Nanobody design against an expansin-like EG45 protein

The target is an expansin-like EG45 domain-containing protein from Pentapetalae, a group of flowering plants. Its site spans strands and neighbouring loops, mixing hydrophobic, polar and charged side chains.

Target sequence: MSKPSSLHLLPWLPTFFLFAHLFHASLADLGTASQYSPPYTPTECYGSDATQFPSSNFFAAAGEGIWDNGAACGRQYLISCINSILPRACKHGETIQIKIVDRAQTALSKPIKEGTTMVLSNAALAAIADPNAPSLNIDFRQV

Starting nanobody: DVQLVESGGGLVQPGGSLRLSCAASESIFNKNNMAWYRQGPGEQRELVAVISSRGSTYYADSVKGRFTISRDNAKNMVYLLMSNLRPEDTAVYYCNRISGGPWGQGTQVTVSS

The predicted pose of the binder on its target:
């Protein structure tokens, strides 16, 4: 009499992987962000290939602290605004998901403020803060 | 299920002290940066203090030197020790993770002579 229990467990693997993925969520951290404007290409991650940009237009160039020798390319983060030197700039409670597409150090369009954790597209910054904010303190977490 | 419970507010005289407590569910608290906010009558909610998942702290200029944020990771608790309270500190105080989500009911702090 064969034991079919092992074969019946195979359909569970996708559910288990999803469940385990949620349990290993990354640690949220504090950082800083500024913004940059078009042109957004070429990028160090993808050259002139604009198809790599998310349709949301929520993308960023990695600062040196998260560049990770190019491994940052394609990483995605949930980000939220904490505060800014511009009073009441943050849209508190707003969270967006951004994709790293470039290196801030080599971006063609220079950021408003250098040395931030990441440099947000105009659309990404405007989704979480006043578009006139020169820089933000941010909550960020890799997903 | 209740995800955030703020407590410890009350009526105090100027110069007084209060300690606020926030009990958070594990899903809100674990691995997250936590903060206290406050909202006065007719005002927008404003950031008061932040404590990172790693224990680093940040304070709004209006409260720096008077307030201390802390966390107890074993109990999923966040605290705000408020000293030298002023009438302009009168507000409902809320805690939450920085990334947002449902808010608790808050706890009222009233500073009046």
């Amino acid at each position: 009499m064969s034991k079919p229990s092992s074969l019946h467990l195979l359909p569970w693997l996708p559910t288990f992987f999803l469940f385990a993925h949620l349990f290993h969520a990354s640690l949220a951290d504090l950082g800083t962000a500024s913004q940059y404007s078009p042109p957004y290409t070429p990028t160090e991650c993808y050259g002139s290939d604009a198809t790599q940009f998310p349709s949301s237009n929520f993308f960023a160039a990695a600062g040196e602290g998260i560049w990770d020798n190019g491994a940052a390319c394609g990483r995605q983060y949930l980000i939220s605004c904490i505060n800014s030197i511009l009073p009441r700039a943050c849209k508190h409670g707003e969270t967006i998901q951004i994709k790293i597409v470039d290196r801030a150090q080599t971006a063609l369009s220079k950021p408003i403020k250098e040395g931030t954790t990441m440099v947000l597209s105009n659309a990404a910054l405007a989704a979480i803060a006043d578009p006139n904010a020169p820089s933000l303190n941010i909550d960020f977490r890799q997903v | 299920d209740v995800q955030l419970v703020e407590s410890g507010g009350g009526l105090v005289q100027p110069g007084g002290s209060l300690r606020l407590s926030c009990a958070a569910s594990e899903s809100i608290f674990n691995k997250n940066n936590m903060a206290w906010y406050r909202q006065g009558p007719g005002e927008q909610r404003e950031l008061v203090a932040v404590i990172s998942s790693r224990g680093s702290t940040y304070y709004a200029d209006s409260v720096k030197g008077r307030f201390t944020i802390s966390r107890d990771n074993a109990k999923n608790m966040v605290y705000l020790l408020m000293s030298n309270l002023r009438p302009e500190d009168t507000a409902v105080y809320y805690c939450n993770r920085i990334s947002g989500g449902p808010w608790g009911q808050g706890t009222q702090v009233t500073v009046s002579s």

All structures and outcomes here are computed predictions, not laboratory measurements. Numbering is sequential along each chain and follows no antibody scheme. Each design is built from, and compared with, the best so far, called the reference.

Q: How does N32L in the binder's CDR1 fare?

A: It scores below the reference. Asparagine hydrogen-bonds to target R141, whereas leucine's side chain cannot, and only grazes target A28 and R141. Binder K31 also loses its backbone bond to that arginine.

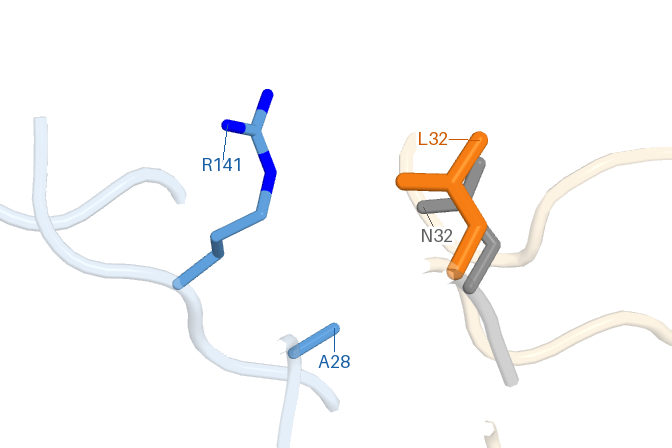
N32L beside target A28 and R141, with the old side chain gray, the new one orange and target residues blue. Here and below, any dashes link polar atoms that lie close in one sampled model; the text follows the consensus of the predictions, so the two can differ.

Q: What does S99M in CDR3 do?

A: Predicted binding is reduced. Methionine keeps the backbone hydrogen bond to target T95 and reaches target L78, D139, F140 and R141, but binder Y37 leaves target H92. The added bulk may shift the fit.

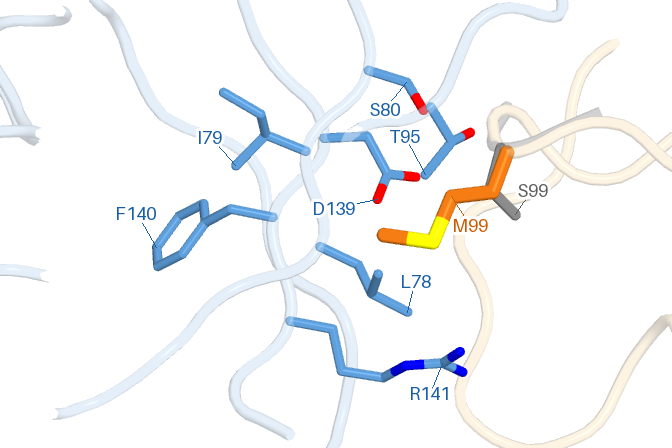
S99M with target L78, T95, D139, F140 and R141.

Q: What follows from R54D in CDR2?

A: The modelled interface deteriorates sharply, and the binder cannot be placed reliably. Arginine forms a salt bridge with target D29, so aspartate probably turns attraction into repulsion.

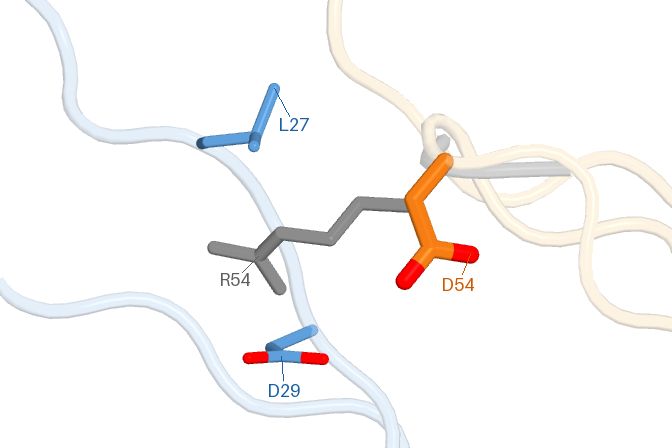
R54D overlaid on the reference pose, with target L27 and D29.

Q: How does N33S in CDR1 compare?

A: Predicted binding is essentially unchanged, and the reference stays. Serine keeps the hydrogen bond to target D139 but gives up contacts with target A28, D29 and L30. New bonds from binder S52 and S53 to that stretch may compensate.

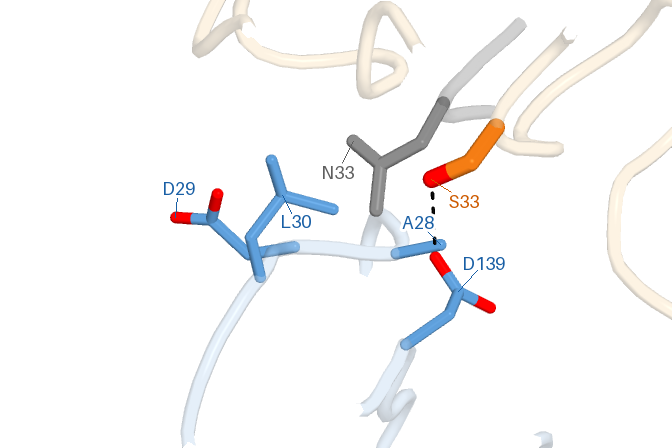
N33S with target A28, D29, L30 and D139.

Q: What is the effect of S99G in CDR3?

A: It is predicted to be harmless, though it is not kept. The hydrogen bond to target T95 comes from the binder's backbone, so glycine makes it too.

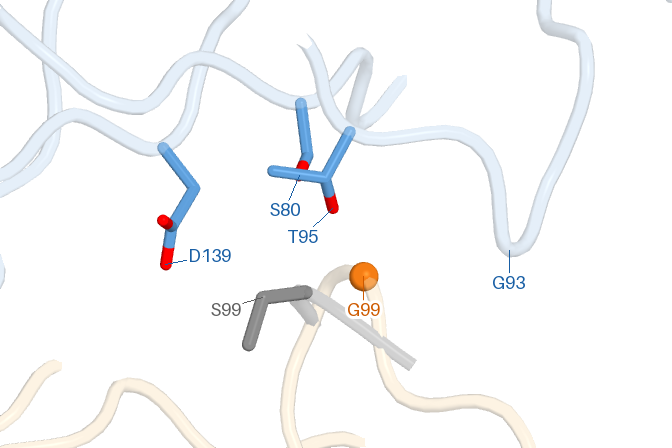
S99G with target S80, G93, T95 and D139.

Q: How does K31G+N33S+Y58L, spanning CDR1 and CDR2, fare?

A: It scores far above the reference and replaces it. Binder G31 keeps its backbone bond with target A28 while shedding lysine's contacts with target A25, L27 and R141. Binder S33 still bonds to target D139, and L58 trades tyrosine's bond to target N83 for packing against target N137. Binder S52 and S56 gain contacts with target D29 and L30, respectively. Removing a positive charge near target R141 may help, but no single replacement can be credited.

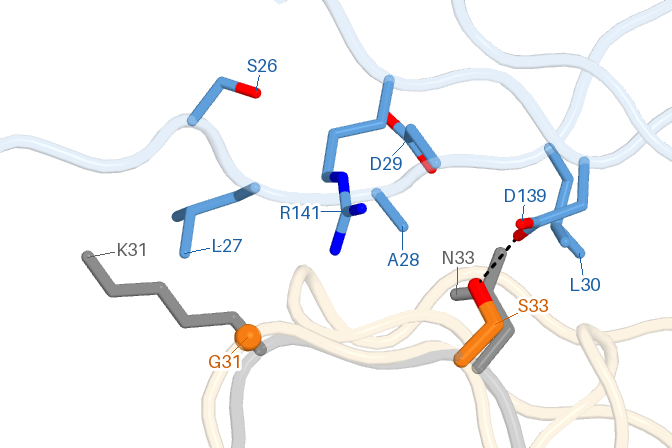
K31G and N33S with target L27, A28, D29, L30, D139 and R141.

Q: What does S33I do?

A: It is predicted to be harmful. Isoleucine lies against target A28, D29, L30 and D139 but loses serine's hydrogen bond, probably leaving the D139 carboxylate poorly satisfied. Binder S52 and S56 also lose their packing against target L30.

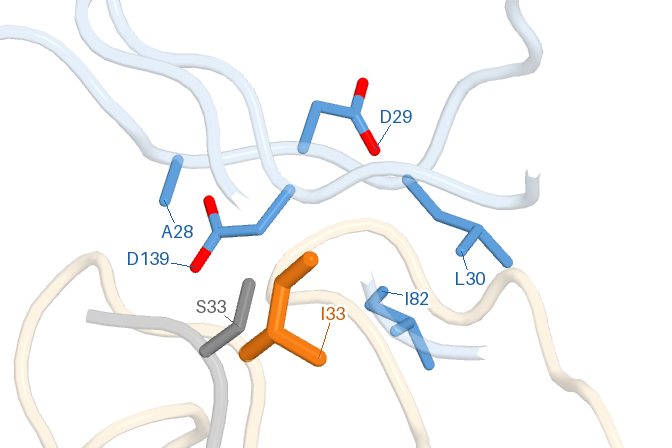
S33I with target A28, D29, L30 and D139.

Q: How does G31N compare?

A: It scores about level with the reference and is set aside. The backbone bond with target A28 persists, and added contact with target L27 brings no evident gain.

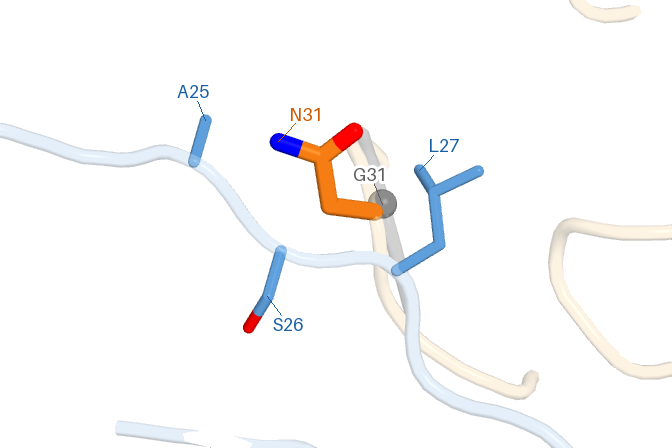
G31N with target A25, S26 and L27.

Q: What follows from S53P in CDR2?

A: Predicted binding is improved, making this the reference. Serine's hydrogen bond to the target A28 backbone gives way to a proline ring resting on target L27 and A28. Nonpolar contact and perhaps a stiffer loop appear to outweigh losing that bond and the one from binder S52 to target D29.

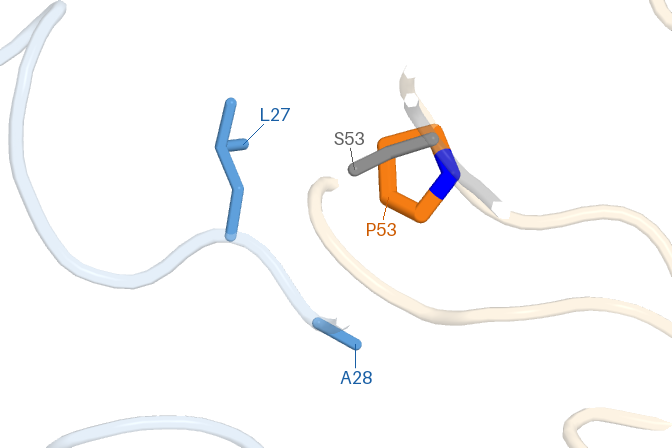
S53P with target L27 and A28.

Q: What is the effect of P53Y?

A: The modelled interface deteriorates. Tyrosine retains contact with target L27 but not A28, suggesting that proline's compact ring fits this loop better than a large aromatic one.

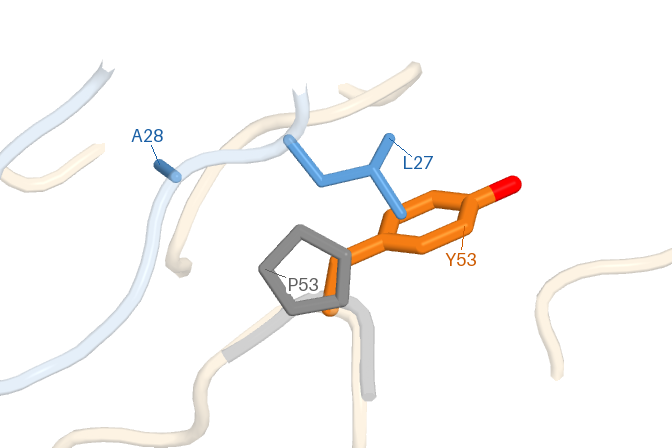
P53Y with target L27 and A28.

Q: How does G31Q+S99N+G100M, spanning CDR1 and CDR3, fare?

A: Predicted binding is about the same, so the reference stands. Binder Q31 keeps the backbone bond with target A28, meets target L27 and bonds to target R141. Binder N99 loses the bond to target T95, and M100 finds no lasting partner. Gains and losses may cancel.

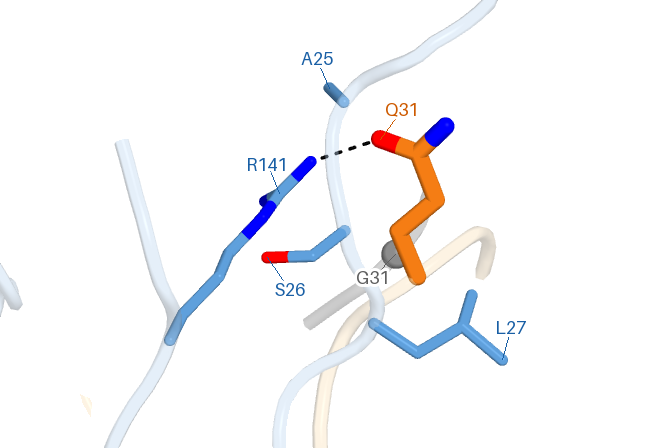
G31Q with target A25, S26, L27 and R141.

Q: What does N30Q+S33M+S99Y do in the same loops?

A: The design scores below the reference. Binder Q30 has no stable contact, and M33 touches target D29, L30 and D139 without serine's hydrogen bond. Binder Y99 exchanges the bond to target T95 for one to the target C81 backbone, with packing nearby. The lost bond to target D139 echoes S33I, but the effects cannot be separated.

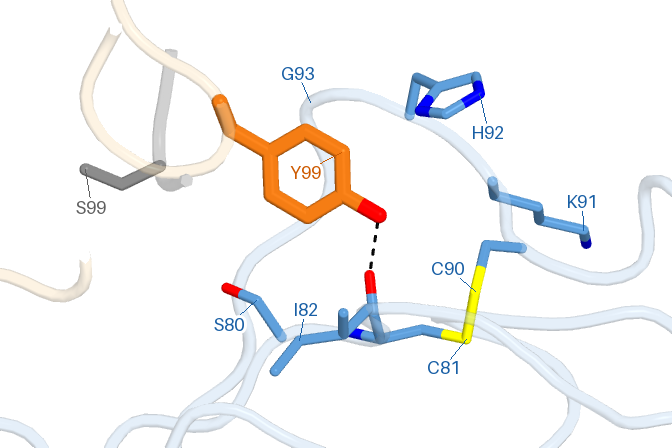
S99Y with target S80, C81, H92 and G93, the earlier binder overlaid on the new pose.

Q: How does S33H compare?

A: Predicted binding is greatly reduced, and no dependable pose emerges. Histidine is polar, but its ring may be too bulky for the space where serine bonds to target D139.

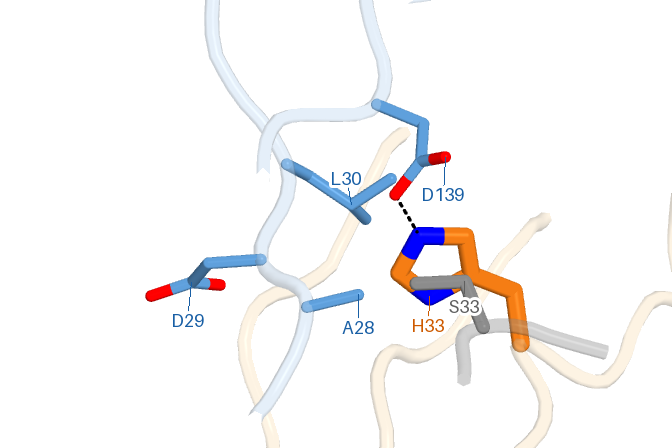
S33H with target A28, D29, L30 and D139.

Q: What follows from S33N?

A: It is predicted to be helpful and is carried forward. Asparagine keeps the bond to target D139, adds one to the target D29 backbone and nestles against target A28, D29 and L30. Binder S99 also gains a bond to target S80. Serine and asparagine are about level in the starting design, so this preference seems to depend on the surrounding residues.

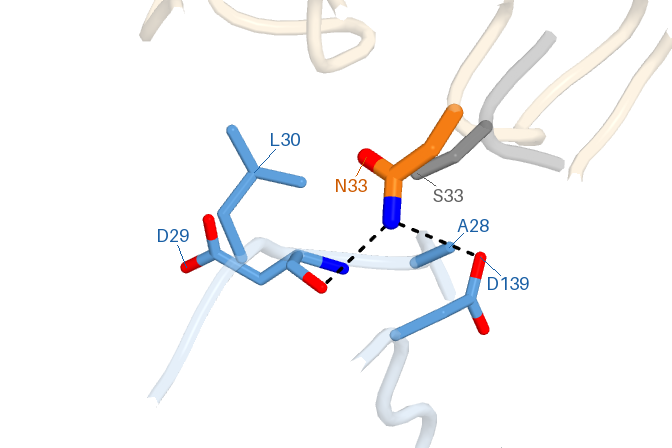
S33N with target A28, D29, L30 and D139.

Q: What is the effect of S52I in CDR2?

A: It scores far below the reference. Serine only brushes target A28, D29 and L30. Isoleucine presses against that leucine while binder N33 and V50 lose their hold on it, suggesting that the branched side chain crowds out its neighbours.

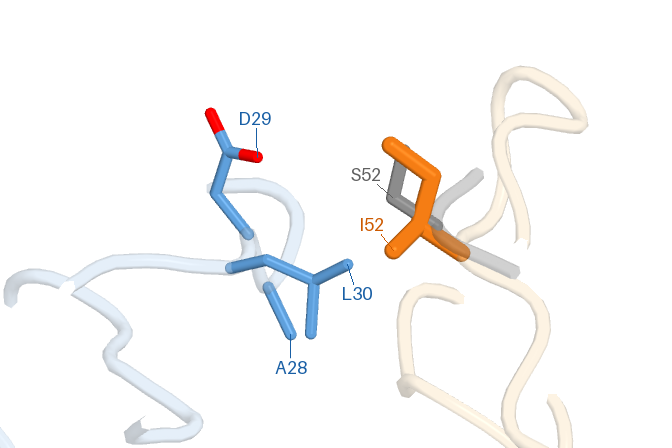
S52I with target A28, D29 and L30.

Q: How does G31P+S56T+L58A, spanning CDR1 and CDR2, fare?

A: Predicted binding is reduced. Binder P31 keeps the backbone bond with target A28 and adds contact with target L27 and R141, while T56, like serine, only skims target L30. Binder A58 no longer reaches target N137, and binder N32 and S99 lose their bonds to target R141 and S80. Which replacement is responsible remains open.

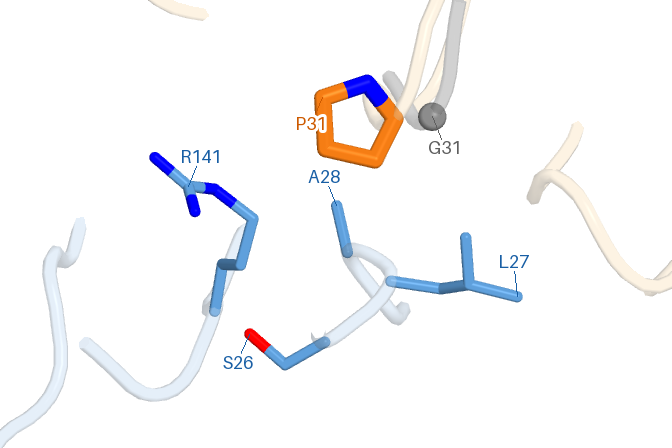
G31P with target S26, L27, A28 and R141.

The best design overall is K31G+S53P+Y58L, with position 33 restored to asparagine. It scores far above the start, and its interface is predicted with confidence.

Final nanobody: DVQLVESGGGLVQPGGSLRLSCAASESIFNGNNMAWYRQGPGEQRELVAVISPRGSTLYADSVKGRFTISRDNAKNMVYLLMSNLRPEDTAVYYCNRISGGPWGQGTQVTVSS

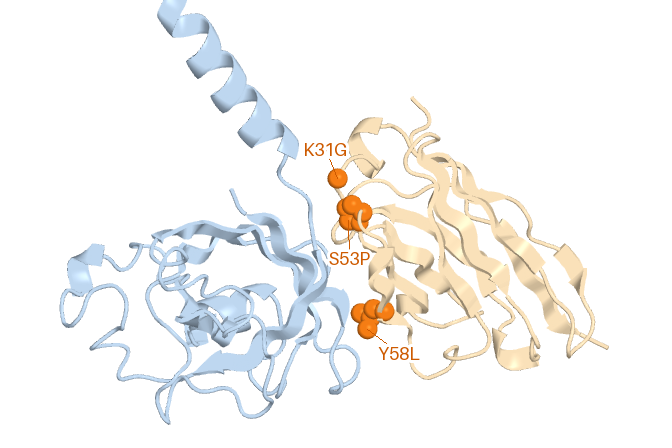
The whole final complex, with the target pale blue, the binder pale orange and side chains that differ from the start as orange spheres.

The predictions favor a binder whose CDR1 supplies hydrogen bonds: the backbone at 31 to target A28, N32 to target R141, and N33 to target D139 and the D29 backbone. Glycine suffices at 31, and asparagine is tolerated. In CDR2 they favor a small serine at 52, proline at 53 and arginine at 54, the last two lying against target L27. Binder V50 meets target L30, and L58 meets target N137, although leucine's own contribution is not isolated. Binder L47 and I98 cover target I82, while S99 bonds to target S80.

The replacements to avoid, by these predictions, are leucine at 32, hydrophobic or bulky residues at 33, added bulk at 52, a large aromatic at 53, negative charge at 54 and methionine at 99. Extra contact tends not to help the modelled interface when it costs a hydrogen bond to a charged target residue or displaces a neighbour.